# Fitting a nanobody to a Psychrobacter PrtN family protein

How can a binder cover greasy side chains without stranding the charged ones beside them? That is the problem posed by our target, a pyocin activator PrtN family protein from Psychrobacter, or possibly one domain of it. The largely helical site mixes aromatic and aliphatic residues with carboxylates, which are costly to take out of water unless they find polar partners.

Target sequence: MTDTNTESILIERYQYNPLIPLKLVADDYLPEIKWETLKERARKQDLPFPVVIGGSKNRSTYHVNVKSLARWIDKVSADADKDHLSMQA

Starting nanobody (VHH): QVQLVESGGGLVQAGGSLRLSCAASRSDFNLFRMGWYRQAPGKQRELVADIIGRVPRRYADSVKGRFTIARDNAKNTAYLQMNSLKPEDTAVYYCNAKEDWDSPDYLWGQGTQVTVSS

Computed backbone of the complex, before any changes:
Amino acid sequence: MTDTNTESILIERYQYNPLIPLKLVADDYLPEIKWETLKERARKQDLPFPVVIGGSKNRSTYHVNVKSLARWIDKVSADADKDHLSMQA
Amino acid sequence: QVQLVESGGGLVQAGGSLRLSCAASRSDFNLFRMGWYRQAPGKQRELVADIIGRVPRRYADSVKGRFTIARDNAKNTAYLQMNSLKPEDTAVYYCNAKEDWDSPDYLWGQGTQVTVSS
């Protein structure tokens, strides 16, 4: 049975790469944050998901693990779902 | 403050199509997550589809392959394209939105009726 959960959607969207360039993630999910600000937050680990930082002093690379991204996306959506259910009573 | 306005509901025959729209009353309002829920008479409200940023997150199993969620960030608007409609899709459809990923507050629309006749 094919699971259509968040991780499966993200894997297909990012062409089966388990580490996604942070800029692609930001263009999709955080378009209002400027790239320089996003890099600064990544260096401080001040984003809602872990960022893998590599490369050299003069050319850093930033990637996001697809599983970590999926967990965050589901967490922010689950909170909304719970609030809705409690308001139905 | 900010209001969500749904539109596009109505009466349609089975097999038909409708497109629902959900727009924020302010164009400068940041909508991190937008979603569509529906409630049929005598049933609990259920998630139909939602979208975070530009990426759809989830579709209810009953609508997969028939419904598509999308958004236009320039217009701060989400769309639900509903194809191959069935009588069991009859419900009031509500739009919901979350301003930021860390915001505790949610916005709800007033709902739009979708009625699918046989």
């Amino acid at each position: 049975m094919t699971d259509t959960n968040t991780e499966s959607i993200l894997i297909e969207r990012y062409q089966y790469n388990p580490l996604i360039p942070l800029k692609l993630v930001a263009d999709d999910y955080l378009p209002e944050i400027k790239w320089e600000t996003l890099k600064e937050r990544a260096r401080k680990q001040d984003l809602p998901f872990p960022v893998v930082i590599g490369g050299s002093k003069n050319r850093s690379t930033y990637h996001v693990n697809v599983k970590s991204l999926a967990r965050w996306i589901d967490k922010v959506s689950a909170d909304a779902d719970k609030d809705h259910l409690s308001m139905q009573a | 403050q900010v209001q969500l306005v749904e539109s596009g509901g109505g009466l349609v025959q089975a097999g038909g199509s409708l497109r629902l729209s959900c727009a924020a009353s302010r164009s400068d309002f940041n909508l991190f997550r937008m979603g569509w829920y529906r409630q049929a008479p005598g049933k609990q409200r259920e998630l139909v589809a939602d979208i975070i940023g530009r990426v759809p997150r989830r579709y209810a199993d009953s609508v997969k392959g028939r419904f598509t969620i999308a958004r236009d960030n320039a217009k701060n608007t989400a769309y639900l394209q509903m194809n191959s409609l069935k009588p069991e899709d009859t419900a009031v459809y509500y739009c919901n939105a979350k301003e930021d990923w860390d915001s505790p507050d949610y916005l709800w629309g007033q709902g739009t009726q979708v009625t699918v006749s046989s």

Nothing here has been assayed: all structures and effects on binding are a model's predictions. Numbering runs sequentially along each chain rather than following an antibody scheme, and CDR1 to CDR3 are the nanobody's binding loops. Every edit is made to the binder's working design, the best so far, and is kept only if its variant does better.

## Variant 1

What happens if we change phenylalanine 32 to tyrosine, isoleucine 52 to threonine, arginine 54 to glutamine and tyrosine 106 to lysine?

Result: A large predicted loss, with no reliable pose. In the starting design, binder Phe32 rests on target Trp72 and Val76, and binder Ile52 on target Tyr29 and Ile73. Adding hydroxyls to these greasy contacts may be costly, but four simultaneous edits leave the cause open.

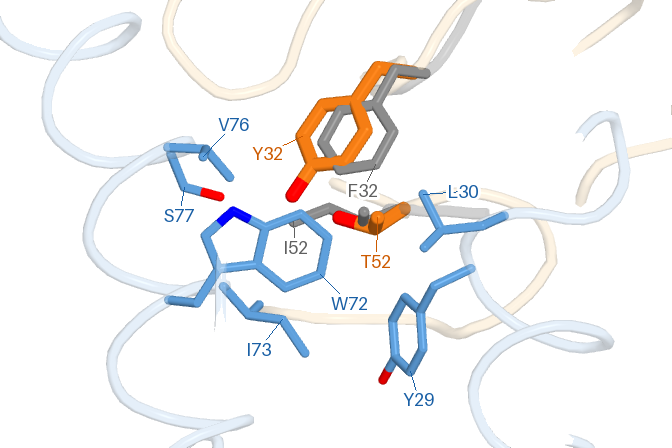
Phenylalanine 32 to tyrosine and isoleucine 52 to threonine, overlaid on the earlier pose near target Tyr29, Trp72, Ile73 and Val76, with old side chains gray, new ones orange and target residues blue. These views use one predicted model apiece and draw its polar contacts as dashes; the text counts only contacts that most of the models share.

## Variant 2

How does the design take valine 55 to glycine, proline 56 to arginine, arginine 57 to leucine and tyrosine 106 to phenylalanine?

Result: Predicted binding is greatly reduced, and the complex is unresolved. Glycine removes the CDR2 side chain that lies against target Arg13, Asp28 and Tyr29. Leucine cannot reproduce binder Arg57's salt bridge to target Asp74 or its hydrogen bond to Ser77. Either could contribute.

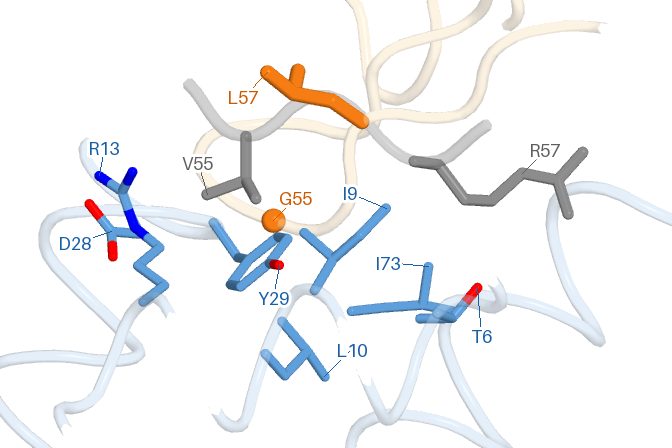
Arginine 57 to leucine and valine 55 to glycine, overlaid on the earlier pose near target Arg13, Asp28, Tyr29 and Ile73.

## Variant 3

What about phenylalanine 32 to tyrosine, isoleucine 52 to phenylalanine, valine 55 to leucine and arginine 57 to glutamine?

Result: The predicted loss is large, and no placement is trustworthy. Three side chains that already touch the target grow, which might crowd the interface, while glutamine gives up the charge that pairs with target Asp74.

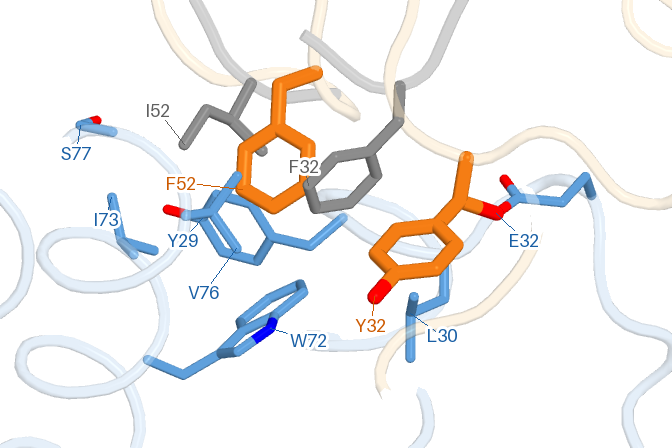
Phenylalanine 32 to tyrosine and isoleucine 52 to phenylalanine beside target Tyr29, Trp72, Ile73 and Val76.

## Variant 4

Suppose we combine aspartate 50 to histidine, isoleucine 52 to leucine, tryptophan 101 to glutamate and tyrosine 106 to serine. What follows?

Result: Predicted binding falls sharply, leaving no dependable pose. In CDR3, binder Trp101 covers target Leu30, Pro48 and Trp72, a poor environment for a carboxylate. Serine also removes the ring resting on target Ala80. Both are plausible causes, though neither is isolated.

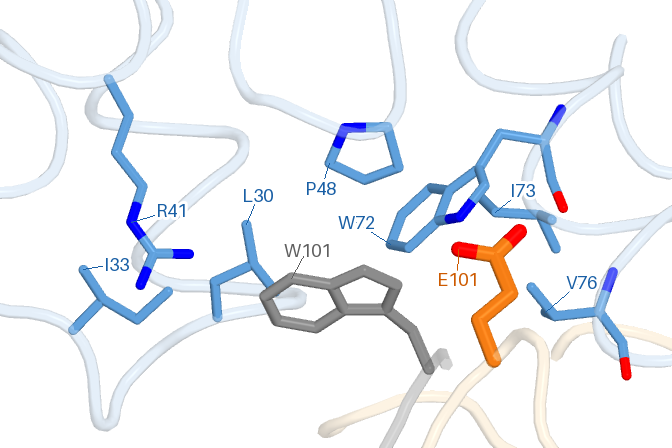
Tryptophan 101 to glutamate, overlaid on the earlier pose near target Leu30, Pro48 and Trp72.

## Variant 5

Where do aspartate 50 to asparagine, glycine 53 to isoleucine, proline 56 to isoleucine and tryptophan 101 to glutamine take us?

Result: To a large predicted loss and an uncertain pose. Glutamine is neutral but still lacks tryptophan's broad nonpolar face. The three CDR2 positions only graze the target, so any harm from them may come through loop shape.

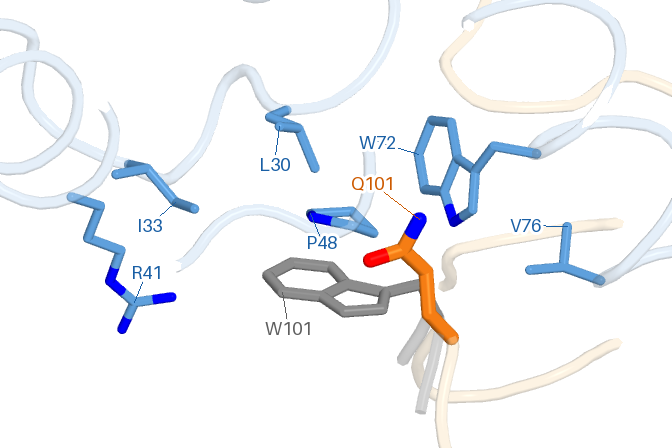
Tryptophan 101 to glutamine, overlaid on the earlier pose near target Leu30, Pro48 and Trp72.

## Variant 6

What does proline 56 to serine do by itself?

Result: Predicted binding is much reduced, with no credible pose. Binder Pro56 merely brushes target Ile9, so direct contact explains little. Proline restricts the backbone and probably holds its neighbours Val55 and Arg57 in position. Variants 2 and 5 also remove it, which could be enough to explain their losses.

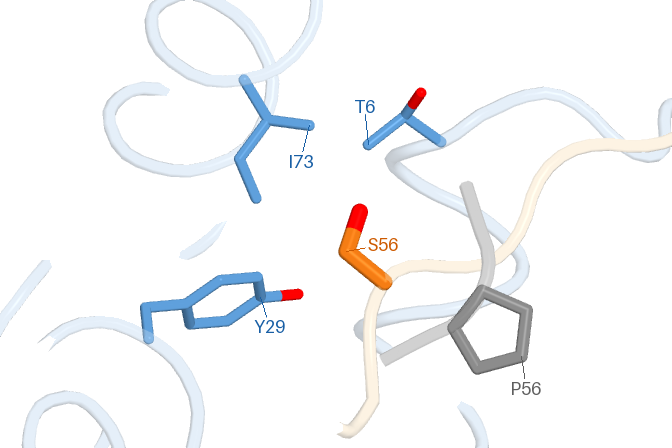
Proline 56 to serine, overlaid on the earlier pose near target Thr6, Tyr29 and Ile73.

## Variant 7

How do isoleucine 52 to asparagine and tryptophan 101 to valine fare together?

Result: They bring a large predicted loss, and the binder finds no settled position. Asparagine puts an amide where isoleucine meets target Tyr29 and Ile73. Valine stays nonpolar but is probably too short to span target Leu30, Pro48 and Trp72.

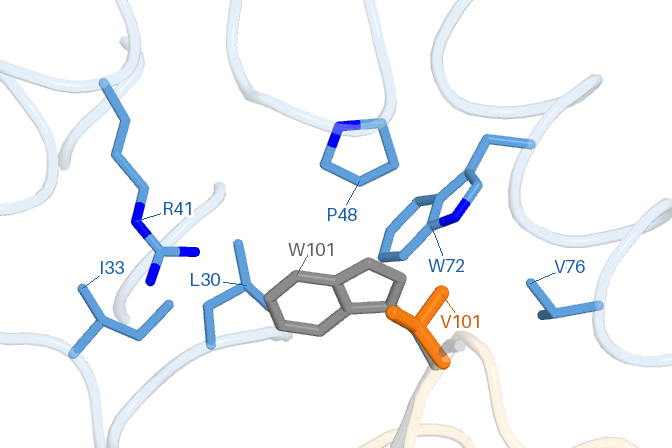
Tryptophan 101 to valine, overlaid on the earlier pose near target Leu30, Pro48 and Trp72.

## Variant 8

Binder Arg54 in CDR2 lies near target Arg13 and shares a backbone hydrogen bond with target Asp28. What comes of changing arginine 54 to histidine?

Result: Predicted binding is reduced, and the pose becomes doubtful. A mostly neutral histidine should ease the repulsion between the arginines and could still make the backbone bond, so the contacts do not explain this loss.

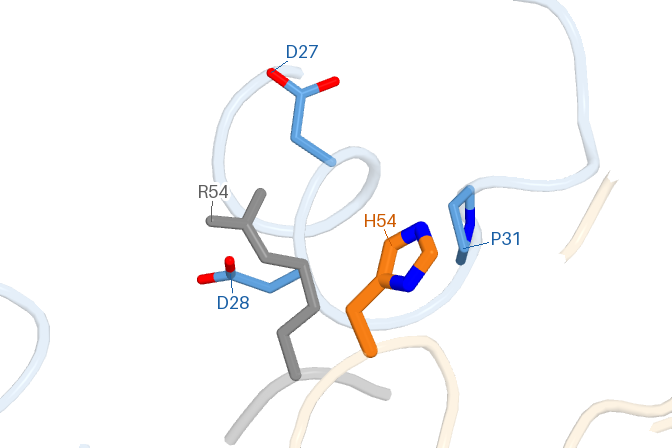
Arginine 54 to histidine beside target Asp27, Asp28 and Pro31.

## Variant 9

What is the effect of glycine 53 to tyrosine, in the same loop?

Result: A predicted gain, making this the working design. Glycine hardly reaches target Asp28 and Tyr29, whereas the new ring lies against target Tyr29 and Pro31. Binder Arg57 gains packing and a backbone hydrogen bond with target Thr6, and binder Arg58 forms a salt bridge to target Asp74. Together these appear to outweigh the loss of the backbone bond between binder Arg54 and target Asp28.

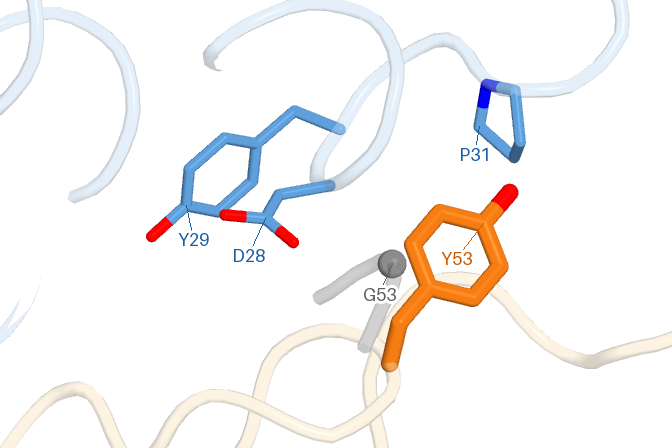
Glycine 53 to tyrosine beside target Asp28, Tyr29 and Pro31.

## Variant 10

With binder Tyr53 in place, what does arginine 54 to isoleucine do?

Result: Predicted binding drops steeply, and no reliable pose remains. Arg54 has no steady target contact in the working design, so no lost interaction accounts for this. Perhaps a branched side chain next to Tyr53 disfavors the loop's conformation.

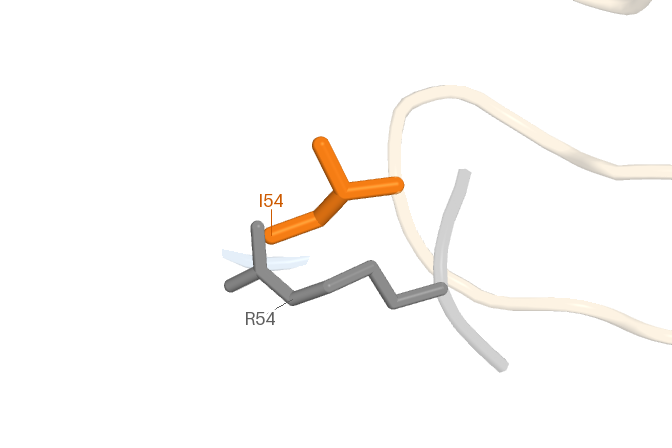
Arginine 54 to isoleucine, with no target residue close enough to be drawn.

## Variant 11

What if we pair arginine 33 to tyrosine with tryptophan 101 to phenylalanine?

Result: A predicted loss, without a convincing pose. In the working design, binder Arg33 in CDR1 hydrogen-bonds to target Ser77, and binder Trp101 sits against target Pro48 and Trp72. The edits may disturb either contact, and we cannot separate their effects.

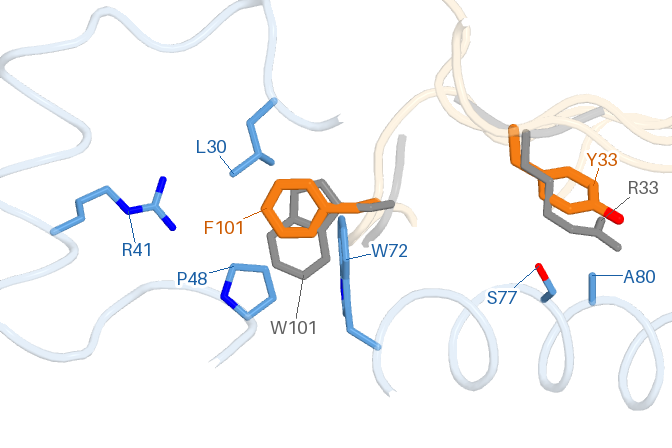
Tryptophan 101 to phenylalanine and arginine 33 to tyrosine near target Pro48, Trp72, Ser77 and Ala80.

## Variant 12

What should we expect from arginine 33 to tyrosine, tyrosine 53 to glycine, arginine 54 to isoleucine and tyrosine 106 to phenylalanine?

Result: Predicted binding is greatly improved, and all four edits enter the working design. The pose shifts. Binder Tyr33 lies on target Val76 and Ala80, replacing arginine's contact with Ser77. The restored Gly53 gives up the ring's packing, but binder Ile54 touches target Asp28 and recovers the backbone bond to it.

Binder Phe106 keeps tyrosine's packing against target Asp79, Ala80 and Asp83, without the hydrogen bonds to the target backbone at Val76 and Ala80. In the framework, binder Tyr37 gains contact with target His84, and binder Arg45 trades its earlier His84 bond for backbone hydrogen bonds with target His84 and Gln88. Binder Arg57 lets go of target Thr6.

No single edit earns the credit. Tyr33, Ile54 and Phe106 have each appeared in a losing variant, so their value seems to depend on the surrounding sequence.

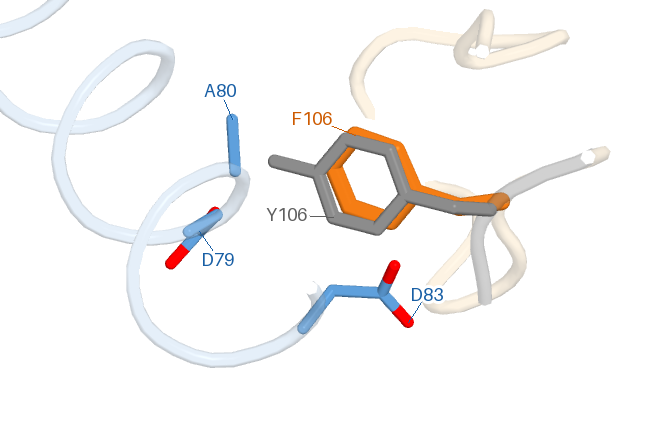
Tyrosine 106 to phenylalanine beside target Asp79, Ala80 and Asp83, with the earlier binder overlaid on the variant's pose.

## Variant 13

How does phenylalanine 32 to tyrosine behave on its own?

Result: Predicted binding is reduced. Both rings contact target Trp72 and Val76, so the contacts alone show no cause. The added hydroxyl probably loses water in this nonpolar setting without gaining a partner.

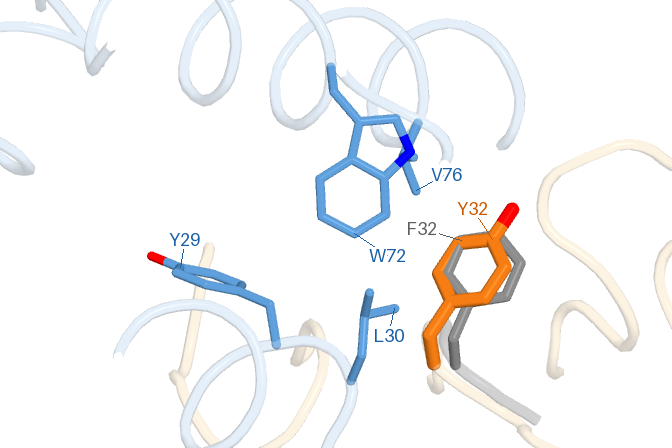
Phenylalanine 32 to tyrosine beside target Leu30, Trp72 and Val76.

## Variant 14

What do leucine 31 to methionine and isoleucine 54 to valine do as a pair?

Result: They give a predicted gain, and both are carried forward. Neither residue at binder position 31 steadily touches the target, and Val54 keeps isoleucine's packing and backbone bond with target Asp28. Elsewhere, binder Tyr33 loses target Val76, binder Trp101 loses target Arg41, and binder Asp100 approaches the like-charged target Glu32. These changes do not explain the gain, which might reflect loop shape.

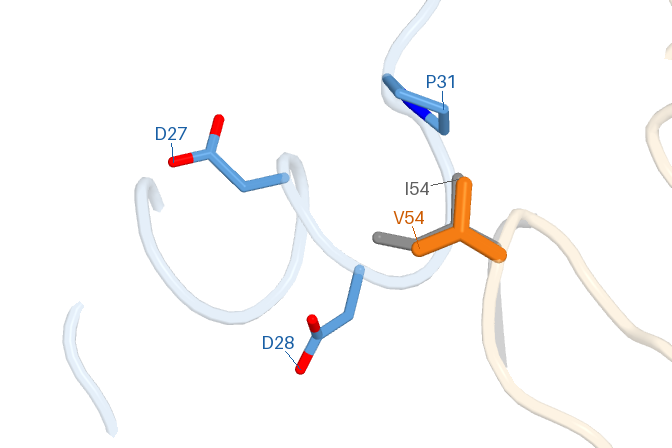
Isoleucine 54 to valine beside target Asp27, Asp28 and Pro31.

## Variant 15

What follows from valine 55 to threonine with arginine 58 to methionine?

Result: A large predicted loss, with the pose undetermined. Threonine keeps valine's shape but brings a hydroxyl to the contact with target Arg13, Asp28 and Tyr29. Binder Arg58 by now rests on target Ser77 and forms a salt bridge with Asp81, which methionine cannot make. Either change may matter.

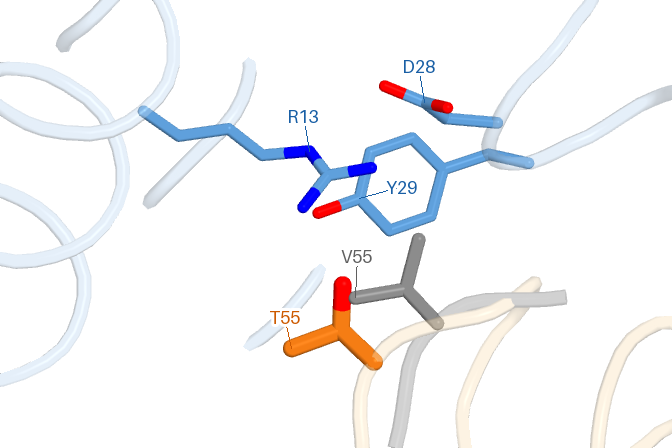
Valine 55 to threonine beside target Arg13, Asp28 and Tyr29.

## Variant 16

In CDR3, how do lysine 98 to isoleucine and phenylalanine 106 to alanine work out?

Result: Predicted binding is far weaker, and no stable placement emerges. Alanine removes the ring covering target Asp79, Ala80 and Asp83. Binder Lys98 only skims target Asp79, but losing a positive charge near that acidic stretch could also hurt.

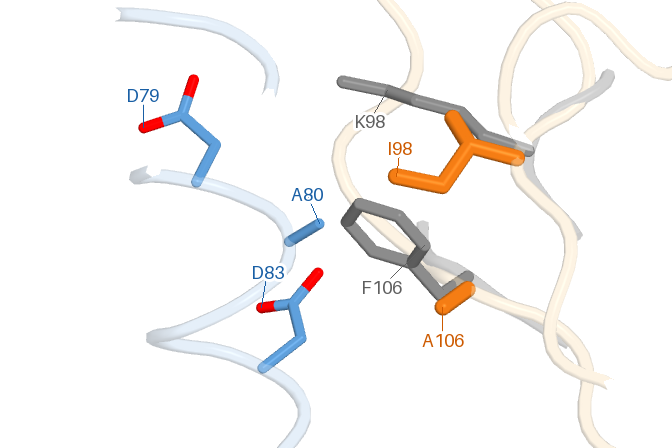
Phenylalanine 106 to alanine and lysine 98 to isoleucine near target Asp79, Ala80 and Asp83.

## Variant 17

What happens with glycine 53 to isoleucine and phenylalanine 106 to arginine?

Result: Again the predicted loss is large and the pose unreliable. Arginine might seem a match for target Asp79 and Asp83, but it may cover Ala80 less well than a ring. Alternatively, isoleucine's branching near the backbone may strain CDR2 at a position that has accepted both glycine and tyrosine.

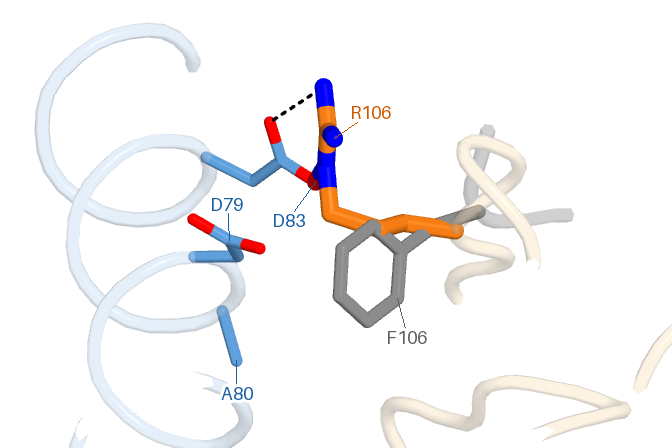
Phenylalanine 106 to arginine beside target Asp79, Ala80 and Asp83.

## Variant 18

How does the interface respond to phenylalanine 32 to alanine and tryptophan 101 to phenylalanine?

Result: Predicted binding is greatly reduced. Binder Phe32 covers target Leu30, Trp72 and Val76, whereas Ala32 just grazes target Glu32. At binder position 101, the smaller ring keeps target Leu30 and Pro48, loses Leu47, and picks up Trp72 and Val76. Binder Tyr33, Ile52 and Val54 gain contacts with target Val76, Trp72 and Pro31, respectively, and the like-charge pairing of binder Asp100 disappears. This rearrangement apparently cannot replace two rings sharing the nonpolar patch.

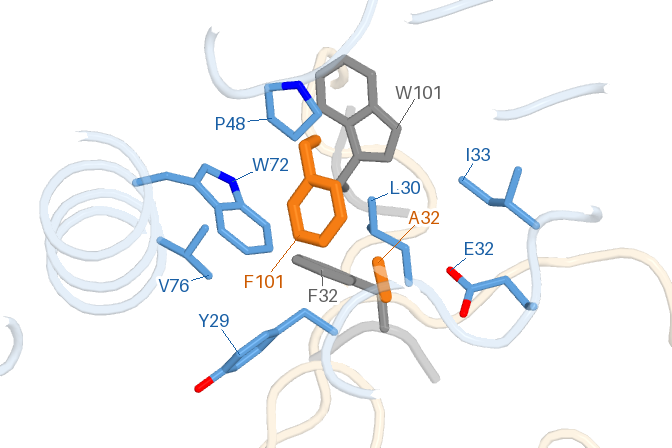
Tryptophan 101 to phenylalanine and phenylalanine 32 to alanine near target Leu30, Pro48, Trp72 and Val76.

## What the target wants from a binder

Variant 14 is the best design overall, with a confidently modelled interface and a large predicted gain over the start. Its net edits are leucine 31 to methionine, arginine 33 to tyrosine, arginine 54 to valine and tyrosine 106 to phenylalanine.

Final sequence: QVQLVESGGGLVQAGGSLRLSCAASRSDFNMFYMGWYRQAPGKQRELVADIIGVVPRRYADSVKGRFTIARDNAKNTAYLQMNSLKPEDTAVYYCNAKEDWDSPDFLWGQGTQVTVSS

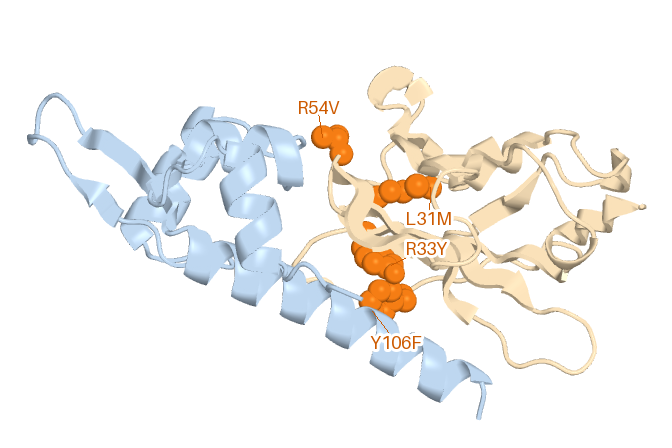
The final complex, with the target pale blue, the binder pale orange and side chains that differ from the start as orange spheres.

The predictions favor aromatic cover for the target's nonpolar surface: binder Phe32 on target Leu30, Trp72 and Val76, binder Trp101 on target Leu30, Leu47 and Pro48, and binder Tyr33 and Phe106 around target Ala80. The framework extends the interface, with binder Tyr37, Arg45 and Trp108 gathered around target His84.

In CDR2, they favor aliphatic side chains at 52, 54 and 55 along target Asp28 and Tyr29, with Val54 bonded backbone to backbone with Asp28 and accompanied by Gly53 and Pro56. Positive charges at binder 57 and 58 answer target Asp74 and Asp81.

The clearest things to avoid, each tested alone, are a hydroxyl on the ring at binder 32, serine in place of Pro56, histidine for Arg54, and isoleucine at 54 next to Tyr53. Shrinking the rings at 101 and 106, or removing the arginines at 57 and 58, is also disfavored, though that evidence comes only from combined edits.